Student: The target is chalcone isomerase from Brumimicrobium.

Target sequence: MKSKFLLSILTVLFLSVNSSAQEVTVAGATFPTKFKISNQVVEYNGAGLRQKYFFDLYVAALYVPARTNNAQTIIDQNKESAIRLKILSNKVTREKFVETVKDGFATSSEGKATPSEIEAFMKLFNVEFSEGDEVILLYKPESGVEVYFNGKHLGGTKGLEFKKALYGIWLGKTPADEAVKKAMLGKV

Starting binder: MTPRQQQLVNLAEELLRKVIEDPGGMEPDLTEEEFKEKFGKRLGKKLTEEDMEFLKSVVKELQ

Structure prediction before any mutation:
Amino acid sequence: MKSKFLLSILTVLFLSVNSSAQEVTVAGATFPTKFKISNQVVEYNGAGLRQKYFFDLYVAALYVPARTNNAQTIIDQNKESAIRLKILSNKVTREKFVETVKDGFATSSEGKATPSEIEAFMKLFNVEFSEGDEVILLYKPESGVEVYFNGKHLGGTKGLEFKKALYGIWLGKTPADEAVKKAMLGKV
Amino acid sequence: MTPRQQQLVNLAEELLRKVIEDPGGMEPDLTEEEFKEKFGKRLGKKLTEEDMEFLKSVVKELQ
């Protein structure tokens, strides 16, 4: 009787520790607490829900090698990092996403992205979006920005200056959504 | 359904169409208070907390 009770207590504690250590959930979207880019572990920094007129559109999660709430450090640093976007709504189509990112480059004051780089980047998104899909904007110092859609590599755009401009869309001085920026920085 | 609730259903459907047309807008959204003032004015008086709860429930059903 007592030994069975002791085993039950131990099992419950073990499961609780395991379940809380590996994922975070934001607006129903789940994200790992960390993952690897090449040989560098990057950690979940924060995530924000993009909402328009109370419709949930997507969640943007930021991953960096060392957690920080300083947007300019994240934009400027030449280190492995990522922005993971989880699509929440079928109203976020490929065409509308591309249009939004193009507008974001036009309003961003960060980095330097040429018109040809922006066009090439936009052409990478030759896929249709559905609810639950994930876009990963992954940065490596050696290769630049690489885009993954549900784990499929779509291509990339070289250069730290392009990465600064891209990240500036969410994290810059004129971000796409101020509440999303704050949440990605861990500033709820 | 009350006439006020029908107004809020119609508003939620209008807002869905606006989201479909431009889901990713790069401009700041309205605060909830600004929303209540703007759309309350259109509907004859400021949206109450009860109105907002109903509106959000309709939005959730349309999601």

Every structure and outcome here is a computed prediction, not a laboratory measurement.

The binder's L16, in its first helix, rests against the target's F55 and K91. True or false: L to F at position 16 weakens predicted binding.

Tutor: True, it is predicted to weaken. The mutant has no reliable modelled placement, so I can only infer that a rigid ring fits poorly here.

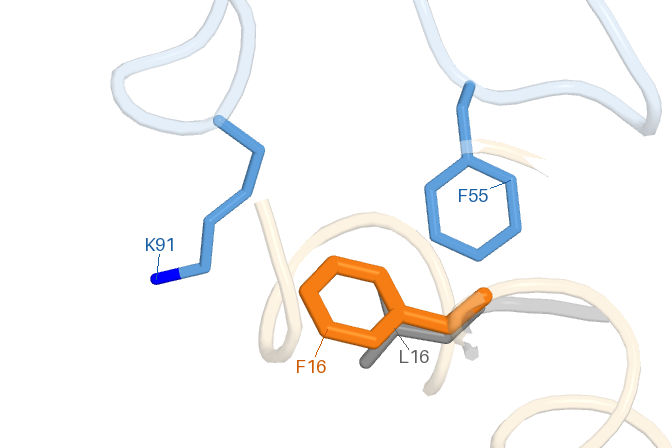
L to F at position 16 beside the target's F55 and K91, with the old side chain gray, the new one orange and target residues blue. Each close-up shows one of several predicted models, with close polar atoms joined by dashes; the discussion ignores those that don't recur across predictions.

Student: In the same helix, V19 nestles among the target's K52, Y53, F55 and K91. Does V to E at position 19 give a tighter hold?

Tutor: Seemingly not; its predicted grip loosens greatly, and its placement is uncertain. Burying a charge against aromatic rings is probably costly.

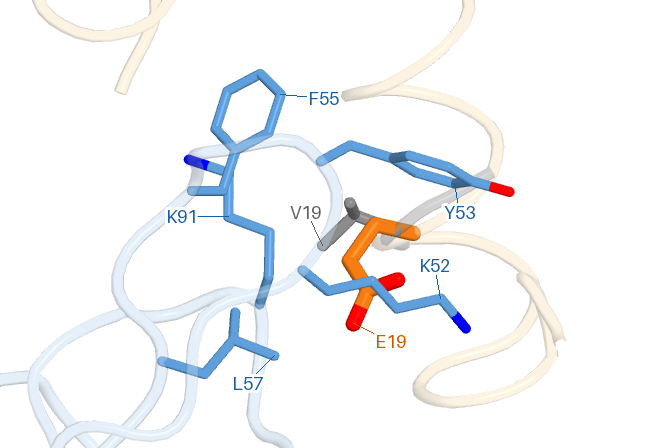
V to E at position 19, overlaid on the earlier pose, with the target's K52, Y53, F55, L57 and K91.

Student: The binder's K18 lies against the target's Y53. How does K to R at position 18 fare against the running best?

Tutor: About equally, in the prediction. Arginine keeps that contact, and either long, positive side chain can plausibly lie along the ring.

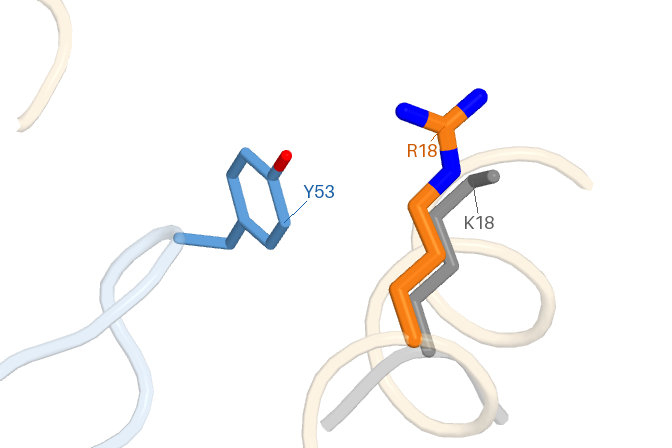
K to R at position 18 with the target's Y53.

Student: E27, in the loop after the binder's first helix, only grazes the target's A176. Is E to G at position 27 an improvement or a regression?

Tutor: A predicted improvement, so it becomes the running best. Glycine still just grazes A176, while the binder's Q63 shifts its side-chain packing from the target's D56 to F55. The local contacts don't explain the gain; a more flexible loop may help.

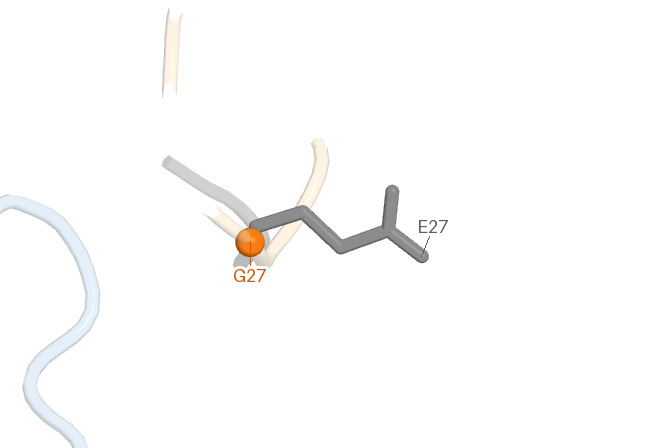
E to G at position 27, with no target residue close enough to draw.

Student: K56, in the binder's third helix, leans on the target's F54. Which way, if any, does K to F at position 56 move binding?

Tutor: Sharply downward, the prediction says, with no dependable pose. Pairing two rings sounds attractive, but phenylalanine may crowd a spot that flexible lysine can adapt to.

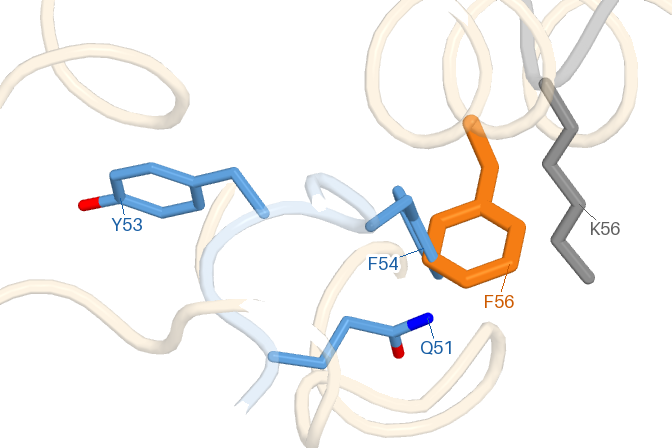
K to F at position 56, overlaid on the earlier pose, with the target's Q51, Y53 and F54.

Student: The binder's last residue, Q63, touches the target's F55 and hydrogen-bonds to the backbone of D56. True or false: Q to R at position 63 makes a weaker binder.

Tutor: True, it is predicted to be much weaker. Arginine forms a salt bridge with the target's E131, and its backbone hydrogen-bonds to S89 and K91. Both original contacts vanish, and the new ones apparently cannot compensate.

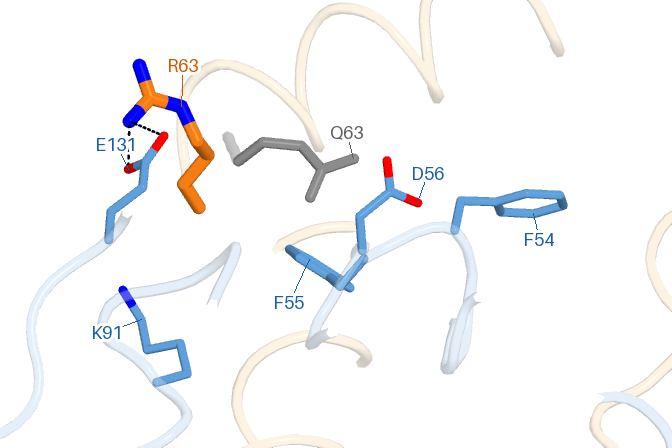
Q to R at position 63 with the target's F54, F55, D56, K91 and E131.

Student: The binder's loop residue L30 has no consistent contact with the target. Does L to F at position 30 tighten the hold?

Tutor: Seemingly not; the predicted grip stays similar. The ring reaches the target's Y53, but several binder residues already touch it, so another may add little.

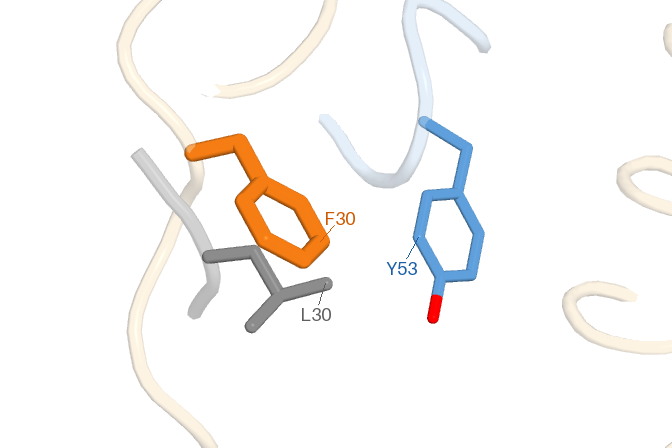
L to F at position 30 with the target's Y53.

Student: Back to Q63, with its hold on the target's F55 and D56 backbone. How does Q to N at position 63 fare?

Tutor: Worse, by prediction. Asparagine keeps both contacts, and its backbone gains a hydrogen bond to the target's K91. The contacts don't explain the loss, though the shorter side chain may reach less comfortably.

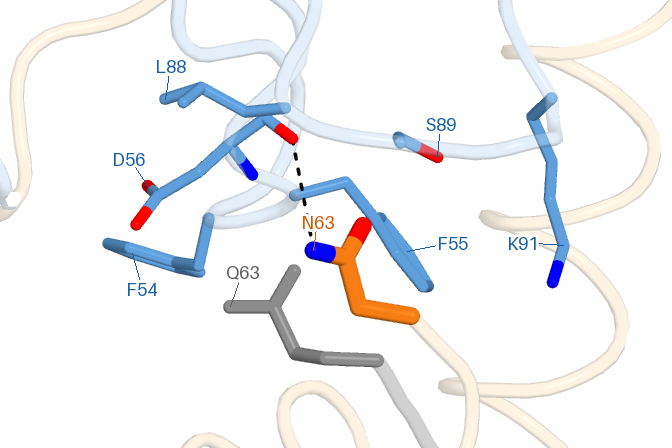
Q to N at position 63 with the target's F54, F55, D56, L88, S89 and K91.

Student: Starting from that same glutamine and its two contacts, is Q to E at position 63 an improvement or a regression?

Tutor: A predicted regression. Both contacts persist, but a negative charge now sits near the target's D56 and probably repels it. All three replacements suggest that glutamine's length and neutrality matter together.

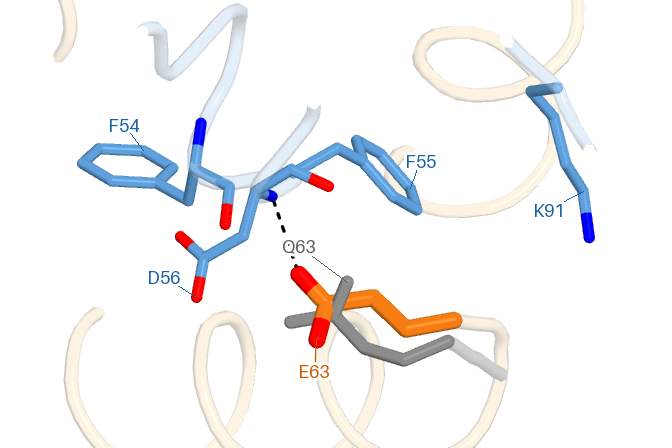
Q to E at position 63 with the target's F54, F55, D56 and K91.

Student: E32, in the binder's second helix, brushes the target's F54. In what direction does E to R at position 32 move binding?

Tutor: Steeply downward, as modelled. Arginine makes no lasting target contact, and the binder's D29 now touches the target's K52. That hardly explains so large a drop; reversing the charge may disturb the binder itself.

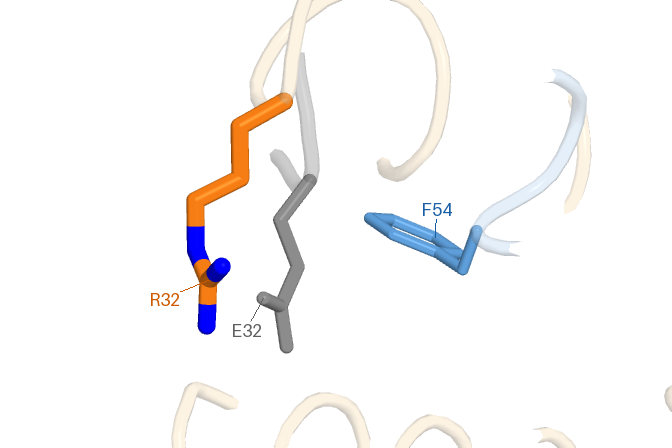
E to R at position 32 with the target's F54.

Student: E21, ending the binder's first helix, hydrogen-bonds through its backbone to the target's K96. True or false: E to A at position 21 weakens binding.

Tutor: False; predicted binding barely shifts. Alanine keeps the bond, presumably because it needs only the main chain.

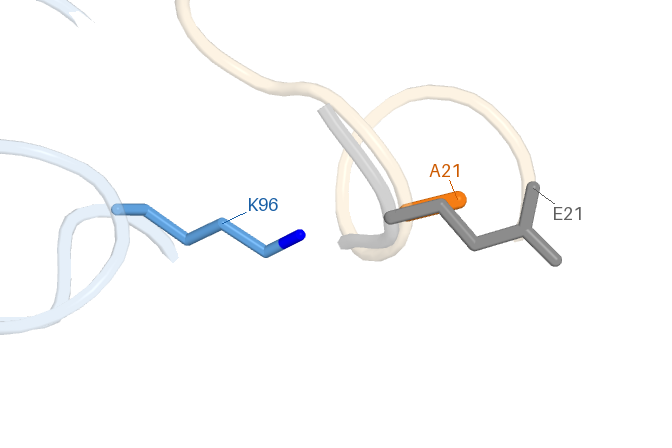
E to A at position 21 with the target's K96.

Student: The binder still has K18 along the target's Y53. Does K to I at position 18 hold on more tightly?

Tutor: Seemingly not; the predicted grip loosens, although isoleucine also touches Y53. Since arginine is tolerated, length or positive charge may matter here, or branching may suit the helix less well.

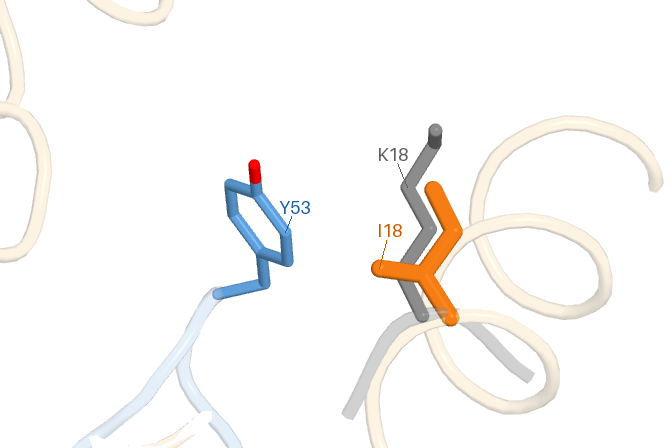
K to I at position 18 with the target's Y53.

Student: The binder's L16 still sits against the target's F55 and K91. How does L to R at position 16 fare?

Tutor: It is predicted to fare better, and becomes the running best. Arginine keeps the F55 contact, while the binder's P23 gains one with the target's L57. The positive charge near K91 should be unfavorable, so the reason is unclear. Perhaps a flexible chain adjusts where phenylalanine's ring cannot.

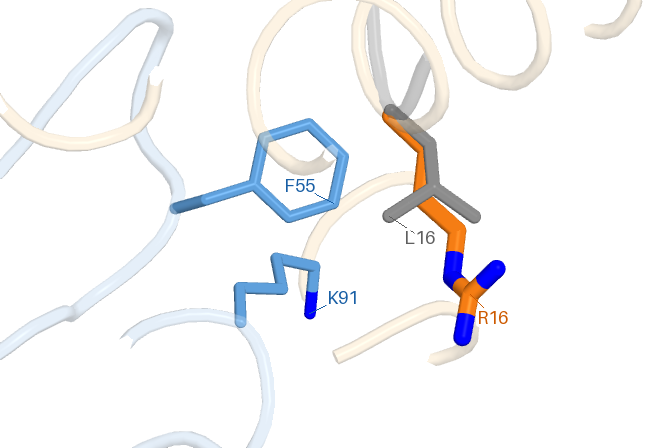
L to R at position 16 with the target's F55 and K91.

Student: G24, in the binder's loop, makes only glancing contact with the target's R50 and T100. Is G to T at position 24 an improvement or a regression?

Tutor: A predicted improvement, and we carry it forward. Threonine fits against the target's Y58, V92 and T100, hydrogen-bonding to the K96 backbone and to T100. The binder's P23 also gains a V92 contact and a backbone hydrogen bond to R50. The methyl and hydroxyl likely fill a partly greasy, partly polar space that glycine leaves empty.

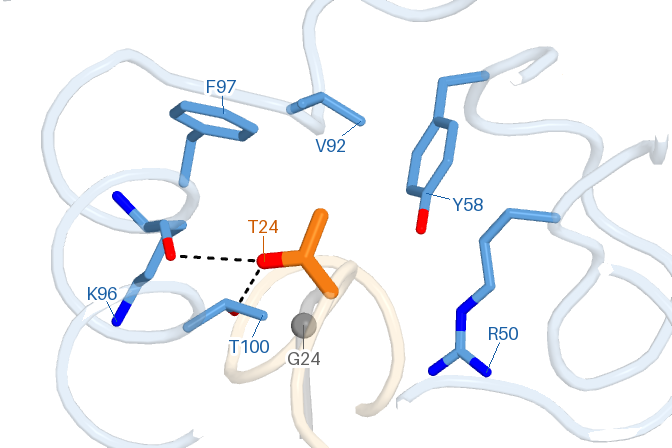
G to T at position 24 with the target's R50, Y58, V92, K96, F97 and T100.

Student: Besides that bond to R50, the binder's P23 touches the target's L57, K91, V92 and K96. Which way does P to G at position 23 move binding?

Tutor: Downward, in the prediction. Glycine merely skims K91 and K96. The binder's D22 loses its bonds to the target's K52, and V19 loses L57, although D29 and T24 respectively pick up those partners. Proline probably both fills the site and braces the loop.

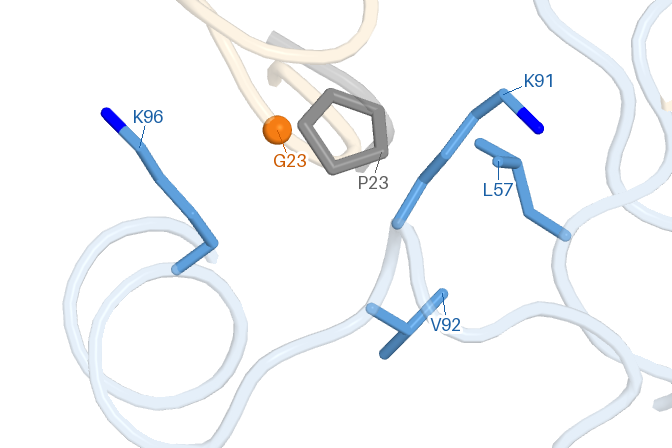
P to G at position 23 with the target's L57, K91, V92 and K96.

Student: R42, in the binder's second helix, has no regular contact with the target. True or false: R to Q at position 42 weakens binding.

Tutor: False; predicted binding hardly changes. Glutamine also stays clear of the target, which likely explains the indifference.

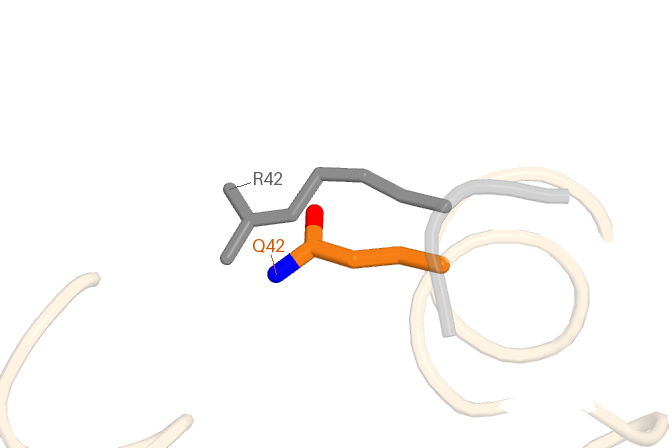
R to Q at position 42, with no target residue close enough to draw.

Student: Which design is best overall?

Tutor: The one combining E to G at position 27, L to R at position 16 and G to T at position 24. It is predicted to bind far better than the start, with a confidently modelled interface.

Final binder: MTPRQQQLVNLAEELRRKVIEDPTGMGPDLTEEEFKEKFGKRLGKKLTEEDMEFLKSVVKELQ

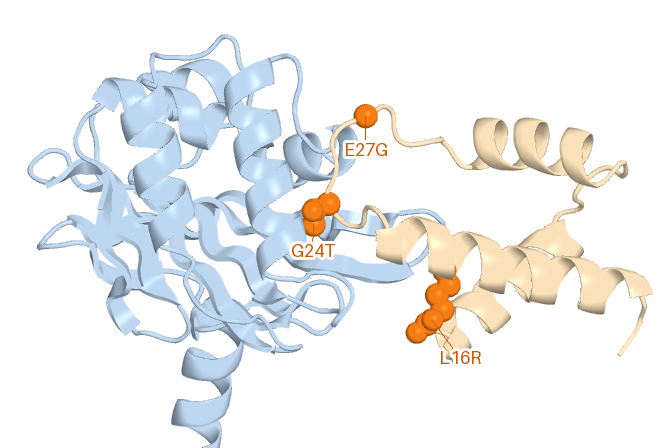
The final complex, with the target pale blue, the binder pale orange and side chains that differ from the start as orange spheres.

Student: What does this target want from a binder?

Tutor: The predictions favor covering the target's aromatic run of Y53, F54 and F55. On the binder, that means a compact hydrophobic valine at 19, long flexible side chains at 16, 18 and 56, and neutral glutamine at 63 to reach the target's D56 backbone. The binder's L15, F35, F39, M52, V59 and L62 also line this patch, though they are untested.

In the binder's loop, they favor proline at 23 and threonine at 24, seated around the target's V92, and glycine at 27. The binder's D22 and D29 pair with the target's K52 and R50, while positions 21, 30 and 42 tolerate the swaps tried.

They disfavor phenylalanine at binder positions 16 and 56, glutamate at 19, isoleucine at 18, glycine at 23, arginine at 32, and arginine, asparagine or glutamate at 63.